# Designing a nanobody against an anti-sigma factor antagonist

The target was an anti-sigma factor antagonist from Micrococcaceae, possibly a single domain of the full protein. Its site centred on a helical face, flanked by loops and strands.

Target sequence: MQFEVEPTGGDGAVIRLSGRLNMIAAPLFRELVTRIVDQEGRTRIVVDLAGTDFMDSTGLGALISGLKTTRLAGGDLRIAQACAGGTCGGHDR

Starting nanobody: EVQLVESGGGLVQPGGSLRLSCAASGSTIEGNSIAWYRQAPGKGRELVAGILLFDVIIYADSVKGRFTISRDNAKNTLYLQMNSLRPEDTAVYYCAFFREDSDTGLFVPYWGQGTLVTVSS

Structure prediction before any mutation:
Amino acid sequence: MQFEVEPTGGDGAVIRLSGRLNMIAAPLFRELVTRIVDQEGRTRIVVDLAGTDFMDSTGLGALISGLKTTRLAGGDLRIAQACAGGTCGGHDR
Amino acid sequence: EVQLVESGGGLVQPGGSLRLSCAASGSTIEGNSIAWYRQAPGKGRELVAGILLFDVIIYADSVKGRFTISRDNAKNTLYLQMNSLRPEDTAVYYCAFFREDSDTGLFVPYWGQGTLVTVSS
């Protein structure tokens, strides 16, 4: 599981996820969003799920945390979703 | 304590429709994140659709265009309209209500008991 962060413009970032956003990764993701907002001032975040194999309830909980953090800072968090190979949702496409 | 009761499951032929309901009590679903998950036999639970904080709506790619999530705040009930059903939609469908853990800042789900959907000819 990996996070790639690409700054966009003056106040944005893209976070690209690869692997599983599970119980181990979820706190790391929350901390990453908090750091991007608080330390870098980047409050408009796009989370790209294209490389994510699974997102369980722990993963969704982390996304909800990130959404709260960005909105309280005056920005937002959007979810850009393209599940590779049909793993998102558990069905082949 | 929040309680979630799912209903509306059943046996349906491919191409058919079902509407699932999740009646919540003990907490208001308006202003909170609530979602549908499903679990097929031998597999883990997977996200189907959710209404997150600030009314942000998400869908799994596998159900986009076929399923619609909605809620009725007066009835404190979450819905999932499932159209164009396929055999691979066969699963137990669960409602999940997310609450913030004040110590960690993470959102943690409370689960209902599920309602079975079987799509079979």

Residues are numbered sequentially along each chain, not by an antibody scheme. Every structure and every effect on binding described here was computed, not measured.

In the starting model, the nanobody's CDR2 and CDR3 loops covered the target helix running through S57, L60, G61, I64, S65, L67 and K68. CDR3 also reached target R30, and binder E100 formed a salt bridge with target K68. Each design was built on the best so far, the current lead, and compared with it.

## Design 1: S33N, F54Y and P109R

Binder S33 touched target I64, binder F54 lay against target L67 and R71, and binder P109 met target S57. Owing to these mutations, the predicted complex weakened greatly, and they were discarded.

N33 and Y54 kept the old partners and R109 hydrogen-bonded to target S57, but the nanobody shifted, losing CDR3 backbone hydrogen bonds to target R30 and S65. Those losses may have mattered, though no single mutation could be blamed.

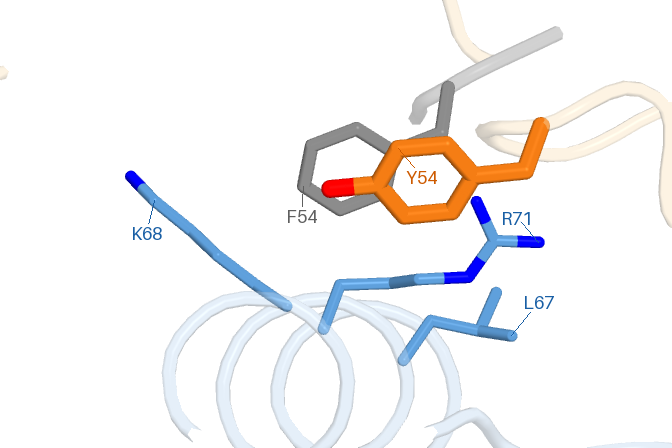
Binder F54Y beside target L67, K68 and R71, with the old side chain gray, the new one orange and target residues blue. The close-ups each come from a single predicted structure, whose polar contacts are dashed; the text follows the consensus of the predictions, so the two can differ.

## Design 2: F107G

Binder F107, in CDR3, covered target G61, I64, S65 and K68. The F107G variant was predicted to bind worse and was dropped.

G107 made a backbone hydrogen bond with target G61, and the pose moved. That bond probably could not replace the surface the ring had buried.

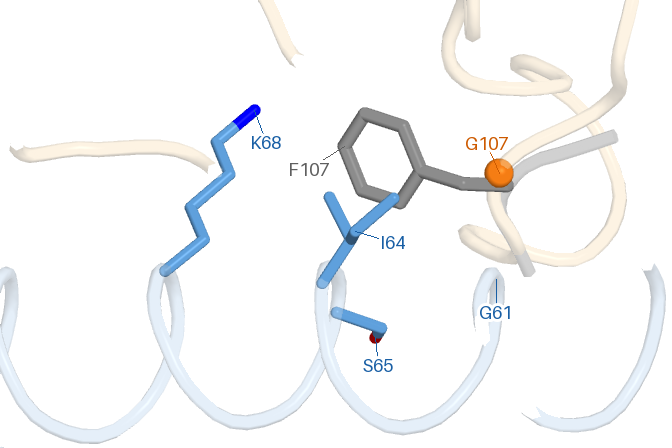
Binder F107G with target G61, I64, S65 and K68.

## Design 3: F54L

The ring of binder F54, in CDR2, spanned target L67 and R71. Carrying F54L, the nanobody was expected to attach less firmly, so the starting design remained the current lead.

Leucine reached only target R71, and the pose shifted. A flat ring probably bridges a leucine and an arginine better than a shorter, branched side chain does.

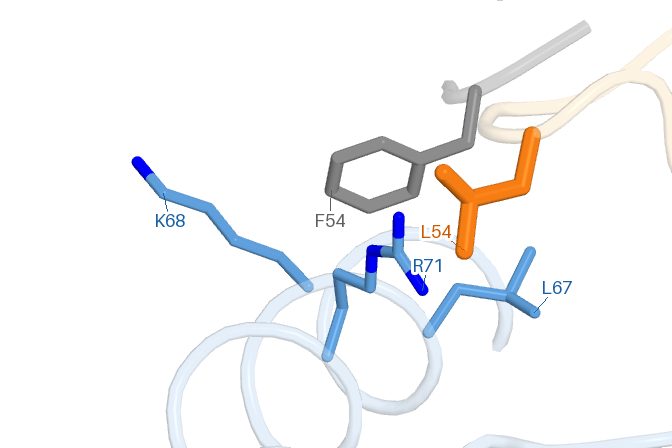
Binder F54L with target L67, K68 and R71.

## Design 4: L106I

Binder L106, in CDR3, rested on target P27 and R30. Taken alone, L106I gave tighter predicted binding, and this design became the current lead.

I106 retained only target R30, and binder T104 lost its backbone hydrogen bond to that arginine. However, binder L47 gained contact with target L60, and binder L52 and L53 with target L67. Isoleucine branches nearer the backbone and may have seated the loop differently, improving hydrophobic packing elsewhere.

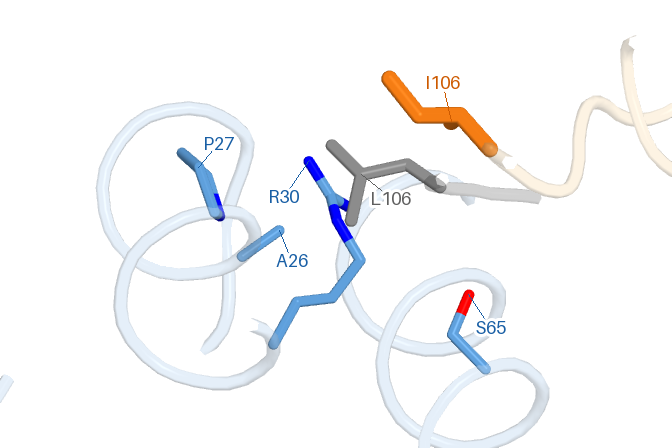
Binder L106I with target A26, P27, R30 and S65.

## Design 5: L52T and F107A

Binder L52 lay among target L60, I64 and L67, while binder F107 covered target G61, I64 and S65. With both mutations, the modelled complex weakened sharply, and neither was kept.

No reliable binding orientation emerged. Shrinking both side chains plausibly uncovered too much of the helix around target I64, but their effects could not be separated.

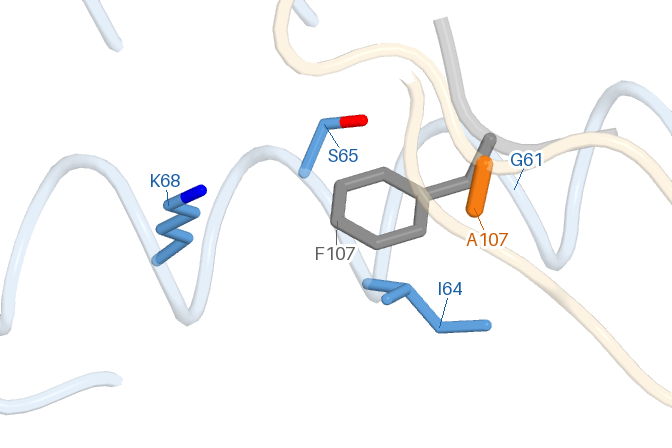
Binder F107A with target G61, I64, S65 and K68.

## Design 6: V56M

Binder V56, in CDR2, touched target L67 and the strand residue I79. The V56M variant bound worse in the prediction and was set aside.

Methionine kept the same partners, while binder L53 lost target L67. In this setting, the longer side chain may have disturbed its neighbours without reaching anything new.

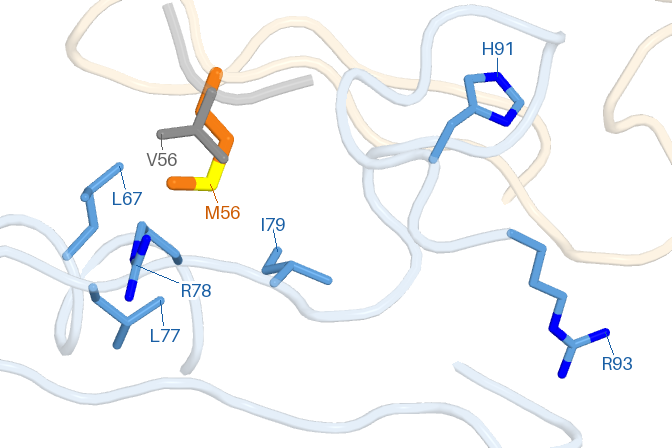
Binder V56M with target L67, L77, R78, I79 and H91.

## Design 7: L52Y, L53V and F54L

Together, binder L52, L53 and F54 covered target L60, I64, L67 and R71. Carrying all three mutations, the nanobody was predicted to attach far less firmly, and the current lead stood.

The model could not place it with confidence. F54L had already been unfavorable alone, and a bulky tyrosine at 52 may have added crowding.

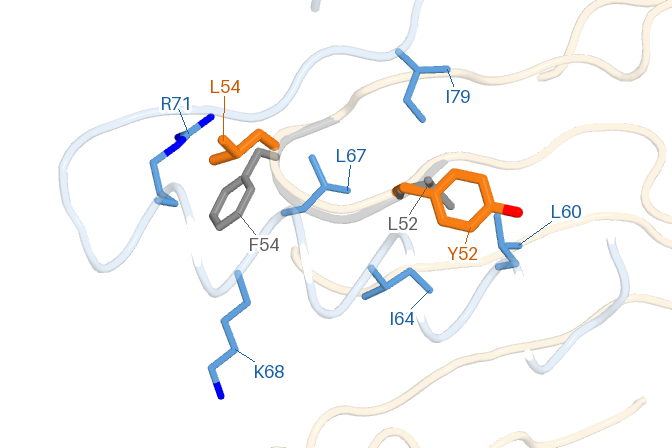
Binder L52Y and F54L, laid onto the earlier design's pose, with target L60, I64, L67, K68 and R71.

## Design 8: F107L

Binder F107 sat over target G61, I64 and S65. By itself, F107L made predicted binding much weaker than the current lead's, and it was rejected.

Leucine kept target G61 and I64 but not S65. Binder E100 no longer rested against target K68, nor binder I106 against target R30. The branched side chain may have unsettled CDR3, despite being hydrophobic like phenylalanine.

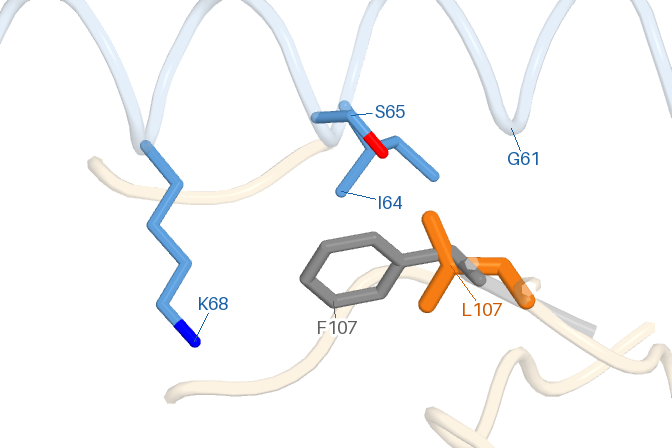
Binder F107L with target G61, I64, S65 and K68.

## Design 9: F54Y and Y59F

Binder F54 touched target L67 and R71, and binder Y59 made a backbone hydrogen bond to target Q81. Owing to this pair of mutations, the computed complex strengthened, giving a new current lead.

Y54 added contact with target K68, while F59 preserved the backbone bond. Tyrosine's polar tip may suit the nearby lysine and arginine, although neither mutation was tested alone. F54Y had also appeared in design 1, which suggests that its companions caused the loss there.

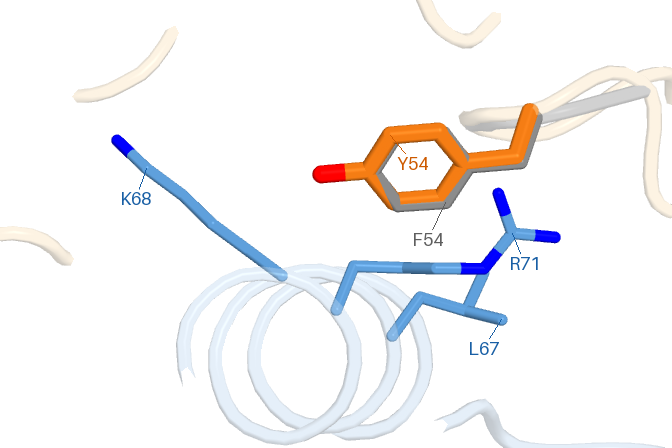
Binder F54Y with target L67, K68 and R71.

## Design 10: V56M, F59W and F98H

Binder V56 touched target L67 and I79, and binder F59 bonded through its backbone to target Q81. Binder F98, in CDR3, covered target S57, L60, G61 and I64. The triple variant was predicted to bind better and became the current lead.

M56 kept valine's partners, W59 lay against target G90 and H91, and H98 kept all but target G61. In the framework, binder E46 and L47 gained contact with target F54 and M55, respectively, while binder Y37 lost its hydrogen bond to target D56. Since V56M alone had been unfavorable, either the other mutations outweighed it or they changed its surroundings.

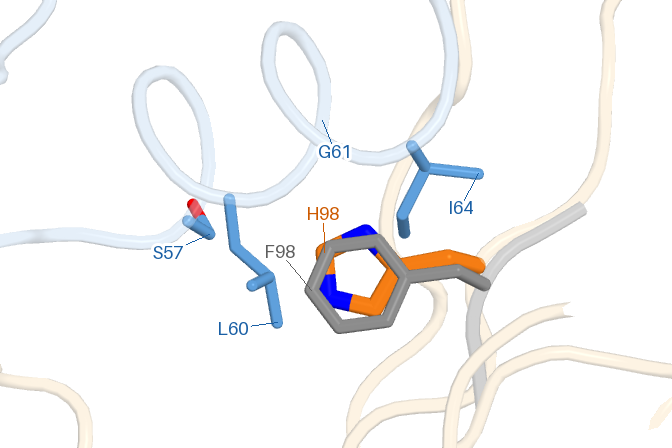
Binder F98H with target S57, L60, G61 and I64.

## Design 11: I58L

Binder I58, in CDR2, touched target M55 and L60. Carrying I58L, the nanobody was expected to attach about as firmly, so the current lead was retained.

Leucine kept target M55 and traded L60 for L49 and I79, apparently exchanging one set of hydrophobic contacts for an equivalent one.

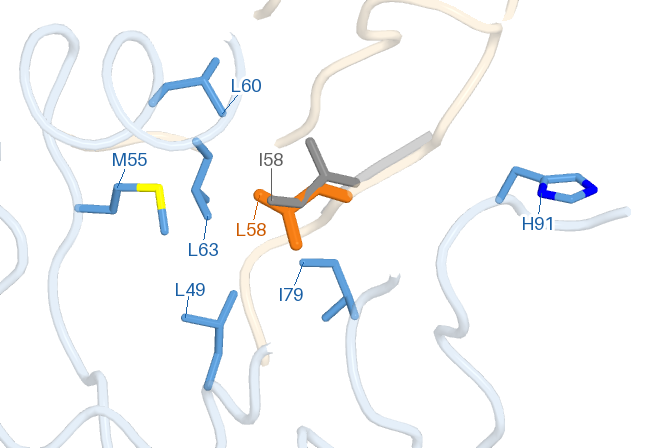
Binder I58L with target L49, M55, L60, L63 and I79.

## Design 12: L53I, I57V and F107T

Binder L53 met target I64, binder I57 grazed target H91, and binder F107 covered target I64 and S65. Taken together, these mutations left predicted binding about level with the current lead and were not adopted.

I53 extended to target L67 and K68, V57 remained peripheral, and T107 touched only target G61. The wider reach of I53 may have offset the missing ring. At least in this combination, position 107 did not have to be aromatic.

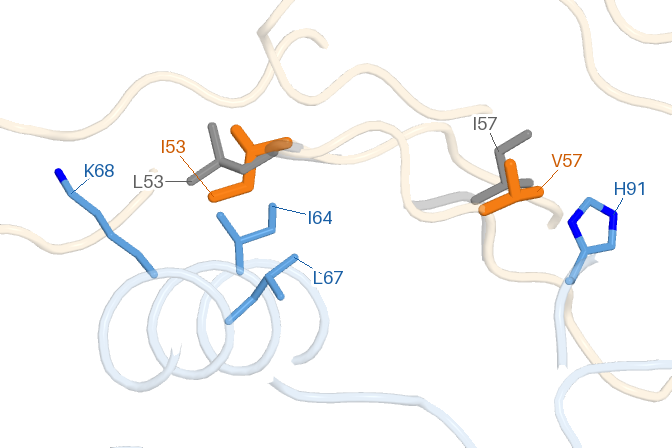
Binder L53I and I57V with target I64, L67, K68 and H91.

## Design 13: F107L

This mutation was now made in the newer lead, where binder F107 touched target I64 and S65. Owing to F107L, the predicted complex weakened drastically, and phenylalanine stayed.

Leucine touched target G61, I64 and S65, and binder H98 gained a hydrogen bond to the backbone of target S57. The contacts did not explain the loss.

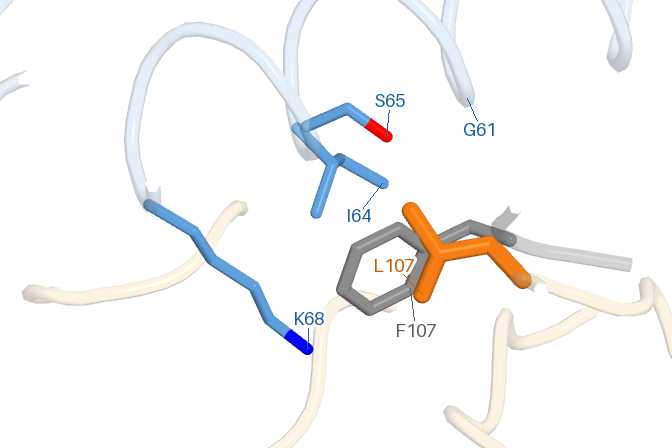
Binder F107L in the newer lead, with target G61, I64, S65 and K68.

## Design 14: Y54F, W59Y and F107Y

Binder Y54 lay against target L67 and R71, binder W59 against target G90 and H91, and binder F107 against target I64 and S65. This variant was predicted to bind about as well, and the current lead was unchanged.

F54 and Y107 kept the same partners, while Y59 returned to the backbone bond with target Q81. These aromatic residues seemed largely interchangeable here, which cautions against crediting the earlier gains to Y54 or W59 alone.

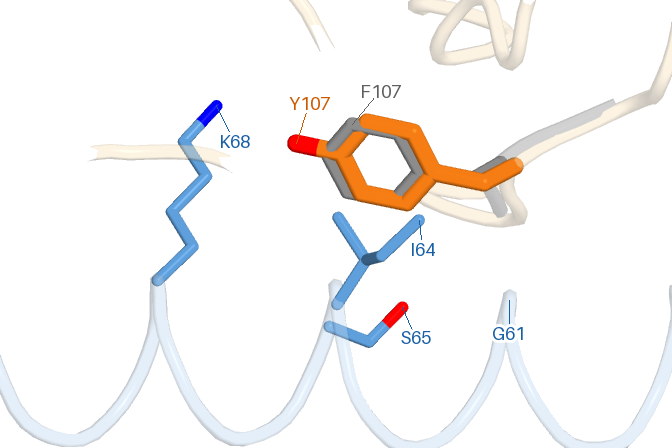
Binder F107Y with target G61, I64, S65 and K68.

## Design 15: L53V

Binder L53 rested against target I64. Carrying L53V, the nanobody attached with similar predicted firmness, and the mutation was not kept.

Valine touched target L67 instead, so either hydrophobic neighbour seemed to serve. This also made L53V a less likely cause of the loss in design 7.

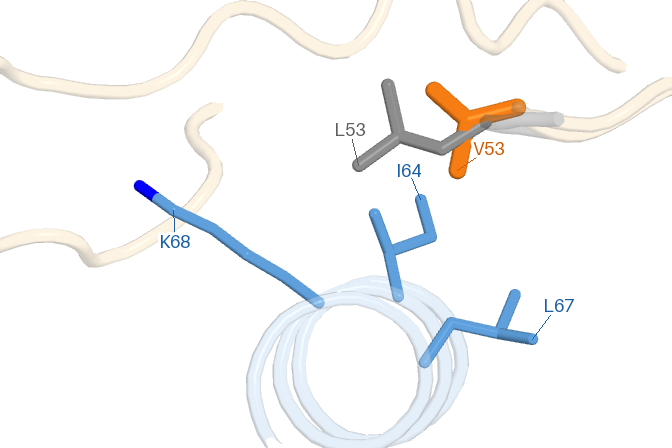
Binder L53V with target I64, L67 and K68.

## Design 16: I58V

Binder I58 contacted target M55 and L60. On its own, I58V gave roughly the same predicted binding as the current lead, which stayed in place.

Valine only brushed target L49 and L60, suggesting that close packing at this position contributed little.

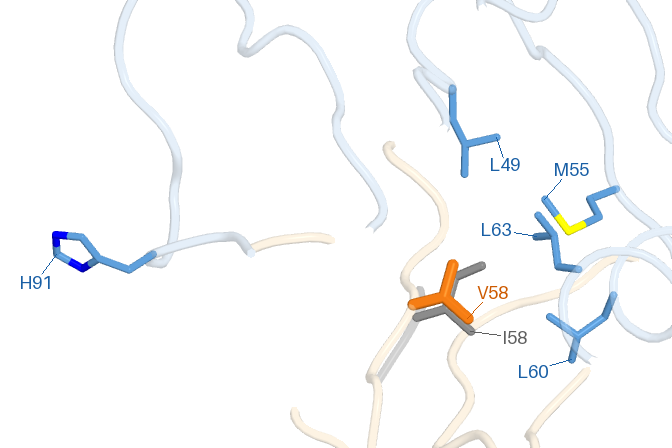
Binder I58V with target L49, M55, L60, L63 and H91.

## Design 17: F107Y

Binder F107 covered target I64 and S65. With F107Y alone, the modelled complex held about as well as before, and the current lead was kept.

Tyrosine preserved those contacts and added target G61. Its ring probably did the same job as phenylalanine's, with no evident benefit from the hydroxyl.

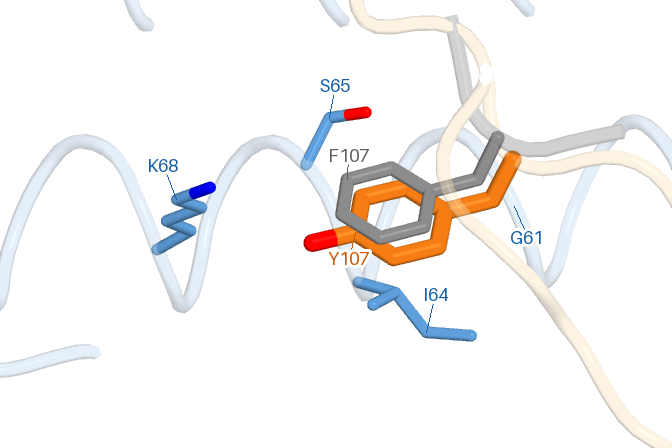
Binder F107Y as a single mutation, with target G61, I64, S65 and K68.

## The resulting complex

Design 10 was the best overall, differing from the start by F54Y, V56M, Y59W, F98H and L106I. It had a confidently modelled interface and was predicted to bind far better than the starting nanobody.

Final sequence: EVQLVESGGGLVQPGGSLRLSCAASGSTIEGNSIAWYRQAPGKGRELVAGILLYDMIIWADSVKGRFTISRDNAKNTLYLQMNSLRPEDTAVYYCAFHREDSDTGIFVPYWGQGTLVTVSS

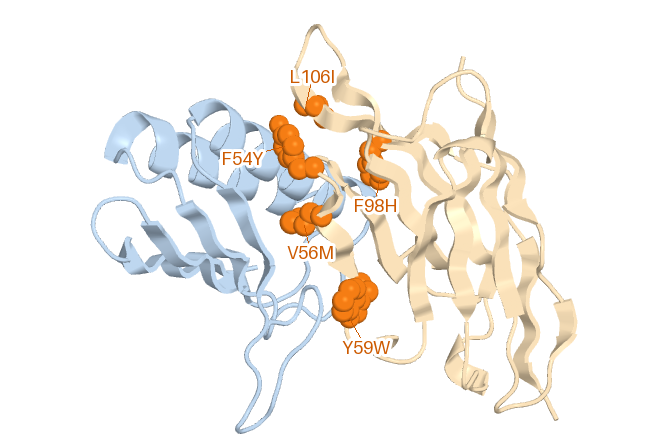
The whole final complex, with the target pale blue, the binder pale orange and side chains that differ from the start as orange spheres.

## What this target wants from a binder

The predictions favored hydrophobic cover over the target helix at L60, I64 and L67, supplied by binder L52, L53, Y54, M56 and F107. They preferred an aromatic ring at binder 54, against target L67 and R71, and isoleucine over leucine at 106, beside target R30. At 107, phenylalanine or tyrosine served, and threonine was tolerated in one combination. Binder H98 near target S57, L60 and I64 belonged to the best design, as did the salt bridge from binder E100 to target K68, though neither was tested in isolation.

Binder 53 and 58 accepted several aliphatic side chains, and 59 several aromatic ones. The predictions argued against leucine or glycine at 107, leucine at 54, and V56M without its accompanying mutations. They also favored leaving binder L52 in place, since both combinations that replaced it lost a reliable pose.